A patch of nonpolar side chains bordered by charges of both signs poses a double problem: a binder must cover the greasy surface without stranding the polar groups around it. Here the patch belongs to an OmpR family DNA-binding response regulator from Luteibacter, and the binder is a helical protein of 75 residues.

Target sequence: MMNRQPQAQDGAAAADHVPPPHVALVEDDHLLRDRLVAPGLRDFGFRVSAVGTVKELEQVLSTDEPDIVVLDVGLPDGDGFSLAERLHMSSRIGIVMLSGRHTQEDRVRGLSNGADAYLAKPVVMHELAATLRNLMRRLRPPPLRSVTAAAWRLDSQGWCLVAPNGVSIALKAHERAMLRALLDVPGEPVSRETLIAAVGGDEQFDPHRIEVLVYRLRSKVGTKAGVVLPLSAVRGSGYVFTM

Starting binder: MTREEREAALAELFGSDISDDELVARGRALLERYMDAMGASPEMRAYLRELFEESPGDKMILQQFFSFVIGRLSR

Here is the predicted structure of the unmutated complex.
């Protein structure tokens, strides 16, 4: 029933009253922190405390403990790896590291020190948002009622597809457009022409690109969520999102 | 601009071996193309232009700026 569970609305309504995840962003570059990343995260529904130093983070930790800390490796008053290790050992706070230097050695070091994820700068905001949401589900699992009623859905921003197992998959613009068209009429075939129109608001969208989009989206969902995307071709009619 | 064209334009901009001044000049032009293609309101255009001009000619900052732009204009 992507077709809709009769009780799914109760779970969705309960989720609507859950306070937004609180993220502490630790980044010393004021433009990057205050004008780009923090506003971007707020656009995705996070409450953000943005600070520039370890000392400032410590104040946030003591007064308004975040669910997740997103921190730069290179901080002016401390080593981000050492901070991640301390937070990991002393709290249940989720830890996501951002780094301008994304060597395999740095990634291994971050994860070995207790970071839950390690992402390169510049960070793709949808990828960061999906990473944070997936981490939040491990930290604050949804109620069982909500999980058992879960269905495929787009998140409130429309940038992530959420699988029934709760995994969020960040979408590219064309994937988002296609899925919106399909999920508007779940269980009903949507013609290739309609999908092309929905995706190809840009001139010059190649009609063969729908099949490539579907293939790539299936692959991404399988890889990231471990489930099969219920998107099927219907000969002569287009595509249908079942369930 | 198609999504493919937008991705190609970013790859070309940030993959090119060009001066910081040229990077900023081409970045400014690309911002205008994005805003036109994605239908930005006059208020959003003014905001993004101001934000662009505050950004230094740092490749990493400009990449982050365009990631932000895509998120804002695709909402």
């Amino acid at each position: 029933m992507m077709n809709r569970q009769p009780q799914a609305q109760d779970g969705a309504a309960a989720a609507d009253h859950v306070p937004p995840p609180h993220v502490a962003l630790v980044e010393d570059d004021h433009l990057l922190r205050d004008r780009l990343v923090a506003p971007g995260l707020r656009d995705f529904g996070f409450r953000v405390s943005a600070v520039g130093t370890v000392k400032e983070l410590e104040q946030v930790l003591s007064t308004d403990e975040p669910d997740i800390v997103v921190l730069d490796v290179g901080l002016p008053d401390g080593d981000g790896f050492s901070l991640a290790e301390r937070l990991h050992m002393s709290s249940r706070i989720g830890i996501v590291m951002l780094s301008g230097r994304h060597t395999q050695e740095d990634r291994v070091r971050g994860l070995s020190n207790g970071a839950d994820a390690y992402l390169a700068k510049p960070v793709v905001m949808h990828e960061l948002a999906a990473t944070l949401r997936n981490l939040m589900r491990r930290l604050r699992p949804p109620p069982l009622r909500s999980v058992t009623a879960a269905a495929w859905r787009l998140d409130s921003q429309g940038w992530c597809l959420v699988a029934p197992n709760g995994v969020s998959i960040a979408l590219k613009a064309h994937e988002r457009a296609m899925l919106r068209a399909l999920l508007d009429v779940p269980g009903e075939p949507v013609s290739r022409e309609t999908l092309i129109a929905a995706v190809g608001g840009d001139e010059q969208f190649d009609p063969h690109r729908i099949e490539v989009l579907v293939y790539r989206l299936r692959s991404k969902v399988g890889t990231k969520a471990g489930v099969v995307l219920p998107l099927s071709a219907v000969r002569g009619s287009g595509y249908v999102f079942t369930m | 601009m198609t999504r493919e064209e937008r991705e190609a334009a970013l790859a070309e901009l940030f993959g090119s071996d060009i001066s910081d001044d040229e990077l900023v000049a081409r970045g400014r032009a690309l911002l205008e193309r994005y805003m036109d293609a994605m239908g930005a309101s006059p208020e959003m255009r003014a905001y993004l232009r101001e934000l662009f001009e505050e950004s230094p000619g740092d490749k990493m900052i400009l990449q982050q700026f365009f990631s932000f732009v895509i998120g804002r204009l695709s909402r």

Every structure and effect described here comes from computation, not measurement.

The binder's fourth helix initially lies against target Leu32, Leu36, Val37 and Pro122, flanked by salt bridges to target Arg35 and Asp43. Each step makes replacements in the best binder so far, called the reference.

Arg3 to Asn, Glu5 to Phe and Ser67 to Pro are likely a major setback, with no reliable binding pose. Arg3 and Glu5 have no steady contacts, but Ser67 hydrogen bonds to the backbone of target Val123 and Met125. Proline lacks that hydroxyl and may also distort the fourth helix.

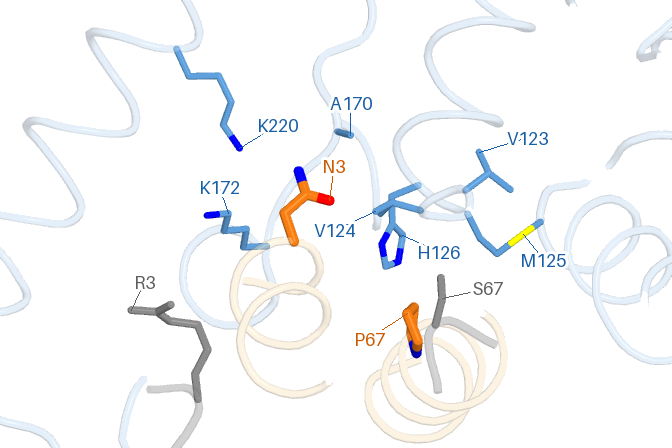
Arg3 to Asn and Ser67 to Pro on the reference pose near target Val123, Met125 and Lys172, with old side chains gray, new ones orange and target residues blue. In every panel, a dashed line is a polar contact in that particular model; the text counts only contacts that most of the models share.

Introduced together, Glu5 to Gly, Gln64 to Leu and Ser74 to Thr severely compromise predicted affinity. Gln64 nestles among target Leu32, Leu36, Val37 and Pro122 and hydrogen bonds to the Val123 backbone, while Ser74 touches target Trp159. Disturbing the central position 64 is a plausible cause, though the variant cannot be placed reliably.

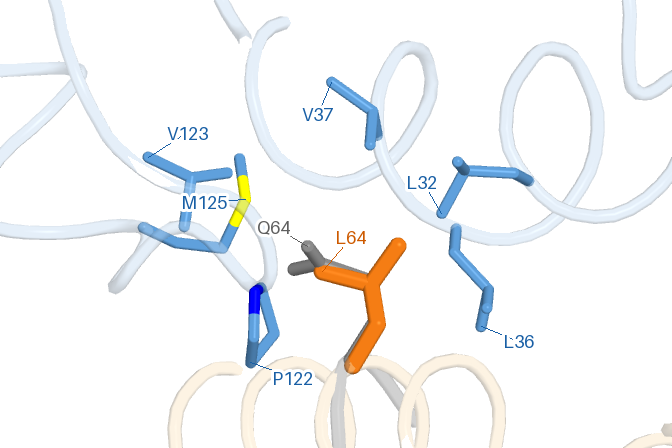
Gln64 to Leu on the reference pose, among target Leu32, Leu36, Val37 and Val123.

Modelled binding after Pro56 to Gln, Gly71 to Asn and Ser74 to Thr remains comparable. The binder shifts, and Asn71 reaches target Phe44 while Glu54 and Ile61 meet target Leu31. However, position 74 leaves target Trp159 and Arg75 loses its salt bridge to target Asp43. Gains and losses may cancel, and the reference stays.

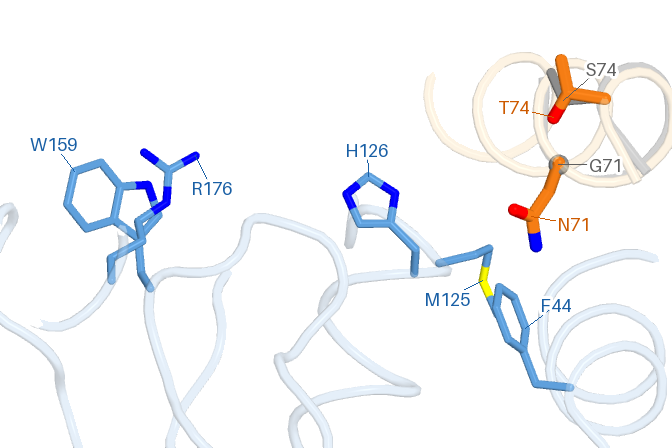
Gly71 to Asn and Ser74 to Thr near target Phe44 and Trp159.

Tyr47 to Ile, Leu51 to Phe and Arg75 to Gln leave a much weaker predicted binder with no clear pose. Leu51, on the third helix, rests against target Arg35 and Leu36, where a ring may be too bulky. Tyr47 only grazes that arginine, and glutamine at 75 offers target Asp43 no charge.

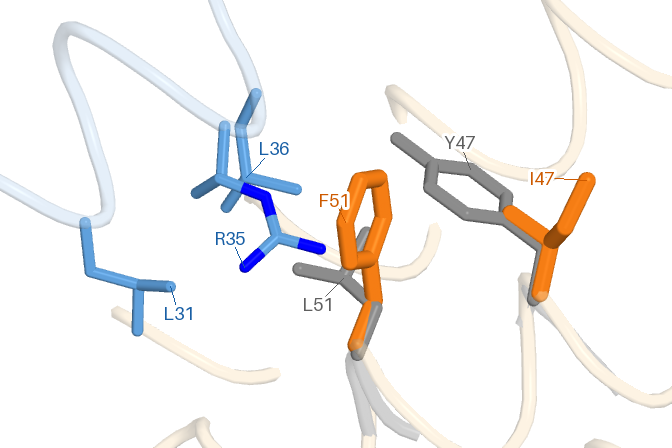
Leu51 to Phe and Tyr47 to Ile on the reference pose, beside target Arg35 and Leu36.

Relative to the reference, Thr2 to Tyr with Gln64 to Leu is expected to make a far poorer binder, again without a dependable pose. Thr2 has no steady contact, so suspicion falls a second time on leucine, whose branched shape may fit Gln64's site badly.

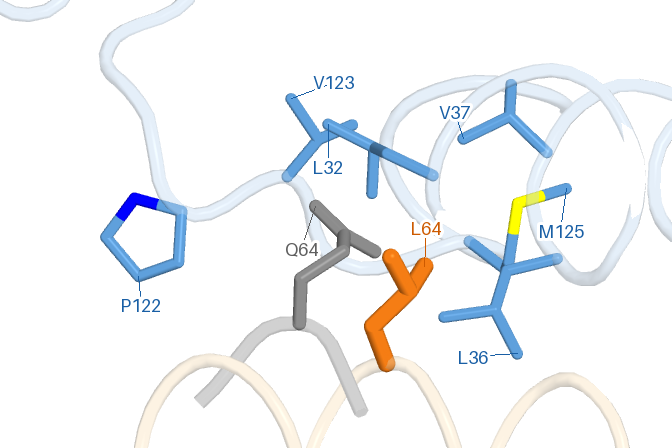
Gln64 to Leu with target Leu36, Val37, Pro122 and Val123.

In short, the forecast for Glu54 to Gln, Met60 to Phe and Arg72 to Asn is much worse. The neutral amides cannot keep the salt bridges from Glu54 to target Arg35 and from Arg72 to target Asp43. A rigid ring also replaces the flexible methionine lying on target Lys121 and Pro122. Any of these could matter.

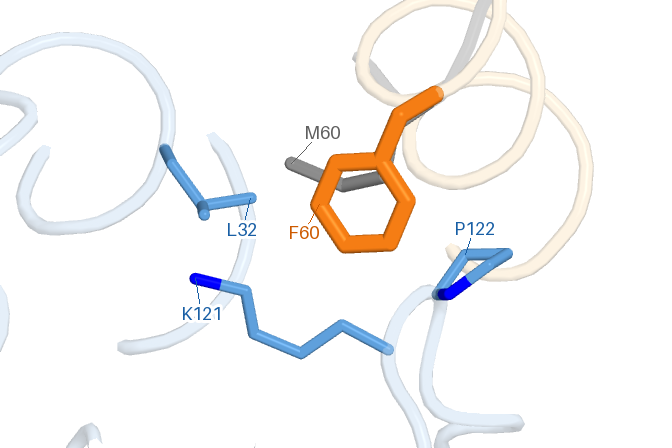
Met60 to Phe on the reference pose, near target Lys121 and Pro122.

Met1 to Arg with Arg75 to Tyr is likely a large setback, and the pose becomes uncertain. Met1 has no steady partner, whereas Arg75 pairs with target Asp43. That salt bridge disappears harmlessly in an earlier step, so its loss alone is an incomplete explanation.

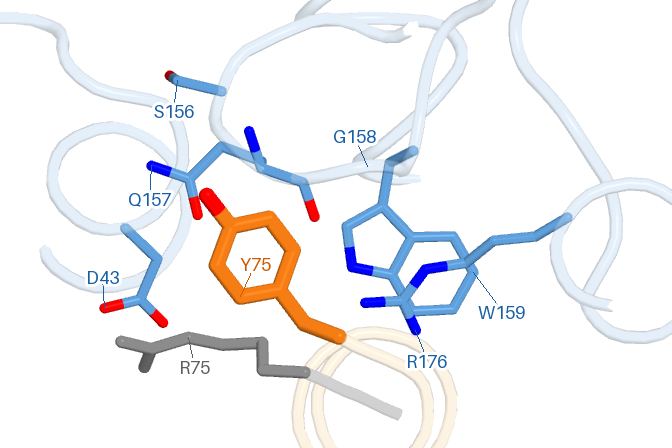
Arg75 to Tyr on the reference pose, near target Asp43, Gln157 and Trp159.

Glu7 to Leu with Gln63 to Arg gives a sharply reduced computed affinity and no trustworthy pose. Glu7 makes no steady contact, but Gln63 leans on target Pro122. Arginine there may be too long, or unwelcome near the positive target Lys121.

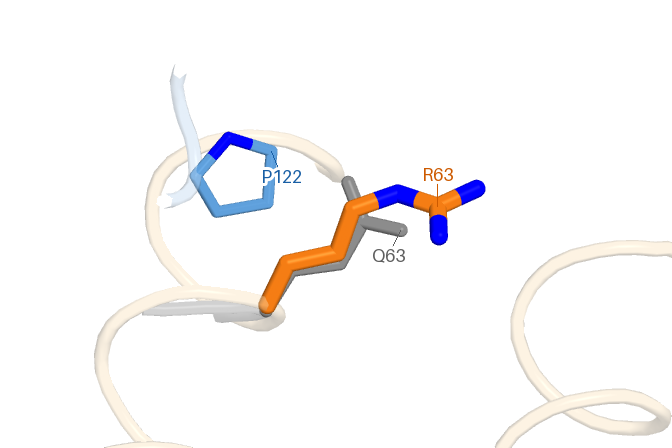
Gln63 to Arg on the reference pose, beside target Pro122.

Predicted binding deteriorates after Phe65 to Val and Arg75 to Leu. Valine still touches target Leu36, and leucine touches target Asp43 without pairing with its charge. The binder also shifts, drawing Gln64 off target Val37, which may loosen the central packing.

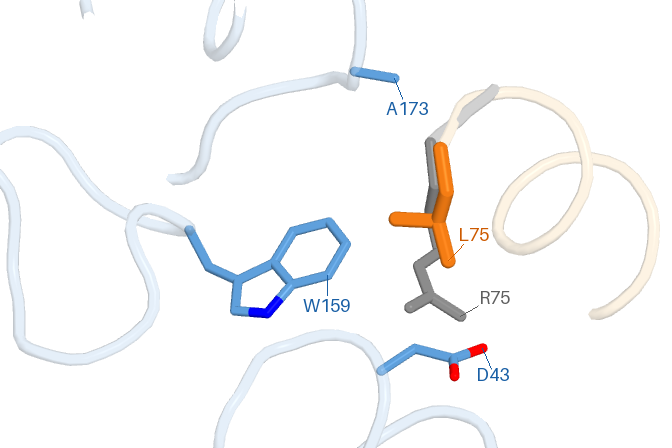
Arg75 to Leu near target Asp43 and Trp159, with the old binder laid onto the new pose.

Arg3 to Pro and Gly71 to Asn leave a stronger predicted binder, and both enter the reference. Neither old residue has a steady contact. Now Pro3 rests on target Ala173, while Asn71 meets target Phe44 and hydrogen bonds to target Trp159. Proline is often tolerated at the start of a helix, and the wider footprint seems to outweigh binder Glu5 approaching the like charge of target Asp202.

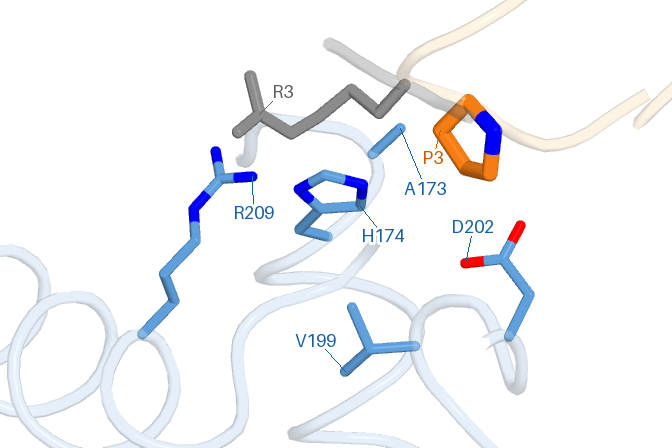
Arg3 to Pro near target Ala173, His174 and Val199.

Against this reference, Pro3 to Tyr, Gln64 to Tyr and Phe65 to Thr make a binder modelled as equivalent, and none is kept. Tyr3 still touches target Ala173. Tyr64 retains the hydrogen bond to target Val123 and trades target Leu36 for Lys121, while the small Thr65 only brushes that leucine. Position 64 apparently has room for a ring.

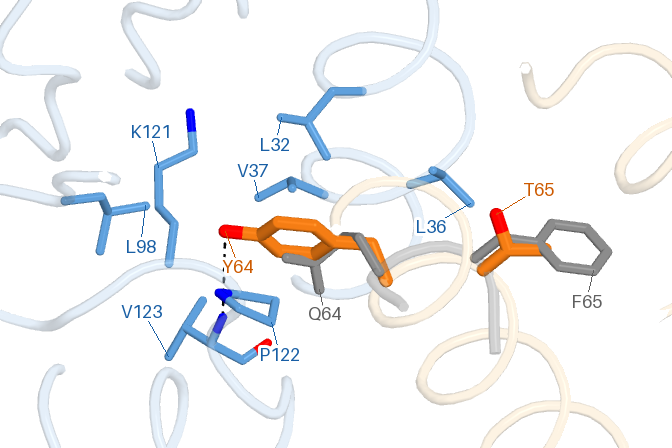
Gln64 to Tyr and Phe65 to Thr among target Leu36, Lys121, Pro122 and Val123.

The computed verdict on Glu4 to Asp, Phe68 to Tyr and Arg72 to Glu is far worse. In the reference, Glu4 touches target His174 and pairs with target Arg209, and Phe68 covers target Leu36, Pro39 and Gly40. Reversing the charge at 72 probably repels target Asp43, though the shorter acid or added hydroxyl may also cost.

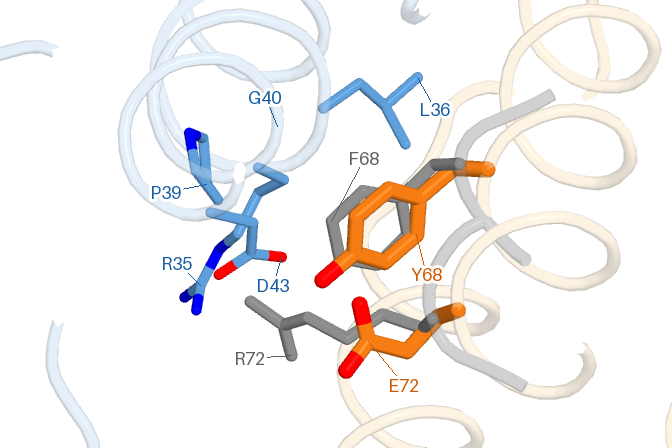
Phe68 to Tyr and Arg72 to Glu near target Pro39, Gly40 and Asp43.

Tyr47 to Phe, Ser67 to Lys and Ile70 to Met are likely a severe setback, with no settled pose. Tyr47 merely skims target Arg35, and Ile70 lies on target Trp159. Ser67 hydrogen bonds to the backbone of target Met125, a close approach that a long lysine might obstruct.

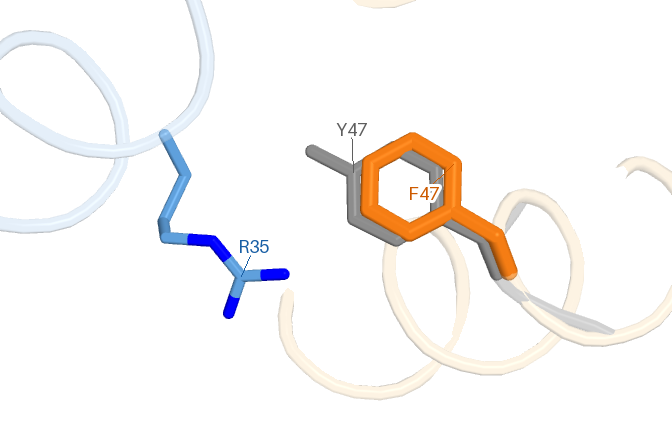
Tyr47 to Phe on the reference pose, beside target Arg35.

Placed in the binder, Glu4 to Gln and Glu54 to Asp greatly compromise expected affinity. The first removes the charge facing target Arg209, and the second shortens the reach toward target Arg35. Both salt bridges may suffer, although no reliable pose confirms it.

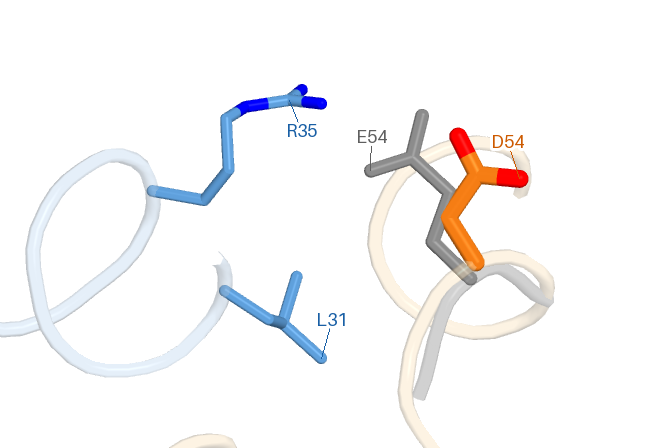
Glu54 to Asp on the reference pose, near target Leu31 and Arg35.

Modelled binding improves after Ser55 to Val and Phe68 to Leu, and both are carried forward. Loop position 55 grazes target Leu31 before and after. Leu68 only brushes the helix that Phe68 covers, and binder Leu51 and Arg75 lose contact with target Leu36 and Gln157, respectively. Glu5 no longer sits near target Asp202, which may ease repulsion, but otherwise the contacts do not explain the gain.

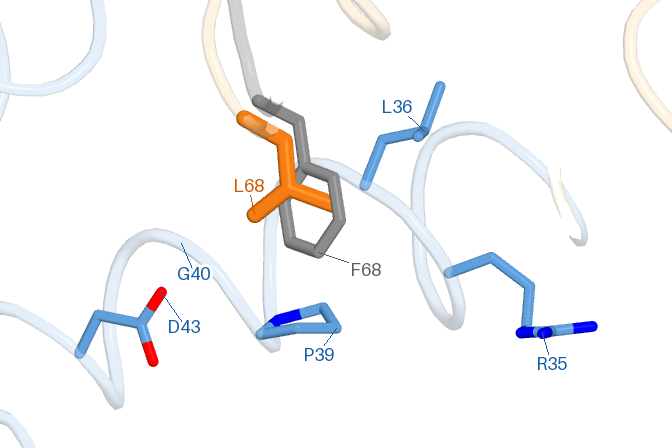
Phe68 to Leu beside target Leu36, Pro39, Gly40 and Asp43.

Glu7 to Asp and Ile61 to Asn leave a far weaker predicted binder of uncertain pose. The old contacts are light: Glu7 with target Ala173, and Ile61 with target Asp29, Leu31 and Leu36. Polar asparagine may suit those leucines poorly or destabilize the fourth helix.

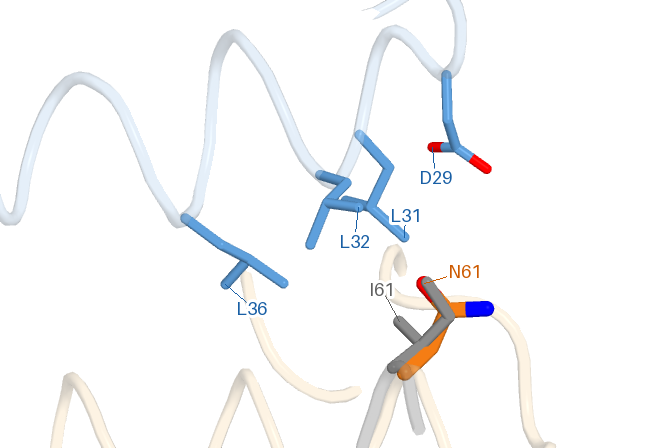
Ile61 to Asn on the reference pose, near target Leu31, Leu32 and Leu36.

Compared with the reference, Ile18 to Val, Glu50 to Gly and Gln64 to Phe make a better predicted binder, and all are kept. Positions 18 and 50 have no steady contacts either way. Phe64 gives up the backbone hydrogen bond but keeps target Leu32, Leu36, Val37 and Val123, adding Lys121, Pro122 and Met125. The broad ring probably fills this site in a way leucine cannot, though its effect is not isolated.

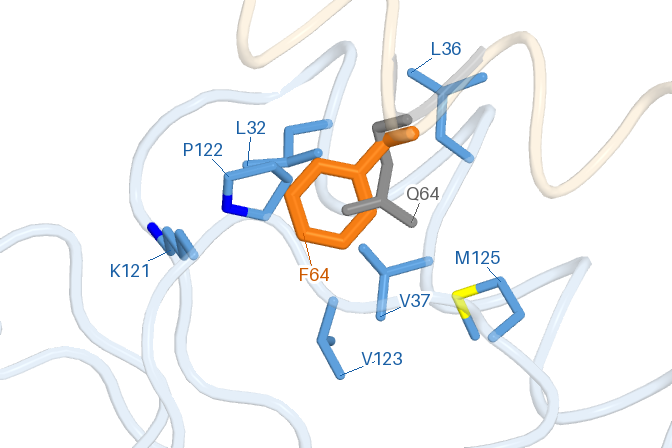
Gln64 to Phe among target Leu32, Leu36, Val37, Pro122 and Met125.

Summed up, the prediction for Glu54 to Tyr, Gln63 to Phe and Ser74 to Val is much worse. Tyrosine cannot keep the salt bridge to target Arg35, while nonpolar groups replace Gln63 at target Pro122 and Ser74 at target Trp159. No credible pose emerges to suggest which matters most.

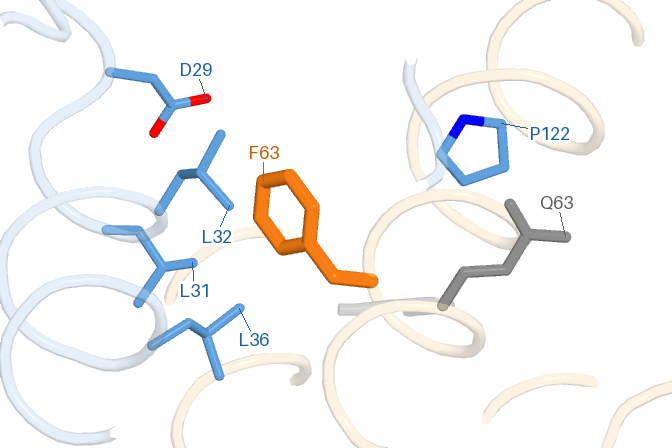
Gln63 to Phe near target Leu32, Leu36 and Pro122.

The best design carries Pro3, Val18, Gly50, Val55, Phe64, Leu68 and Asn71. Its interface is modelled confidently, and it is predicted to bind far better than the start.

Final binder: MTPEEREAALAELFGSDVSDDELVARGRALLERYMDAMGASPEMRAYLRGLFEEVPGDKMILQFFFSLVINRLSR

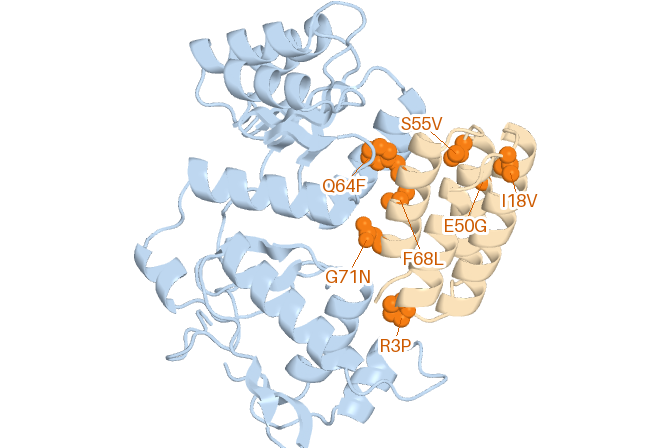
The final complex, with the target pale blue, the binder pale orange and side chains that differ from the start as orange spheres.

For this target, the predictions favor a helix with an aromatic ring at binder position 64, preferably phenylalanine, over the patch around target Leu32, Leu36, Val37 and Pro122. Binder Leu51, Met60, Ile61, Gln63 and Phe65 pack around it, and a small hydrogen bond donor at 67 meets the backbone of target Met125. At the rim, they favor glutamates at 4 and 54 for target Arg209 and Arg35, and arginine at 72 for target Asp43. Pro3 and Asn71 extend the footprint to target Ala173 and Phe44, Ile70 and Ser74 cover target Trp159, and leucine suffices at 68.

Because the replacements come in groups, individual warnings are inferences. The predictions argue against removing, reversing or shortening those rim charges, and against leucine at 64, proline or lysine at 67, asparagine at 61 and bulkier side chains at 63.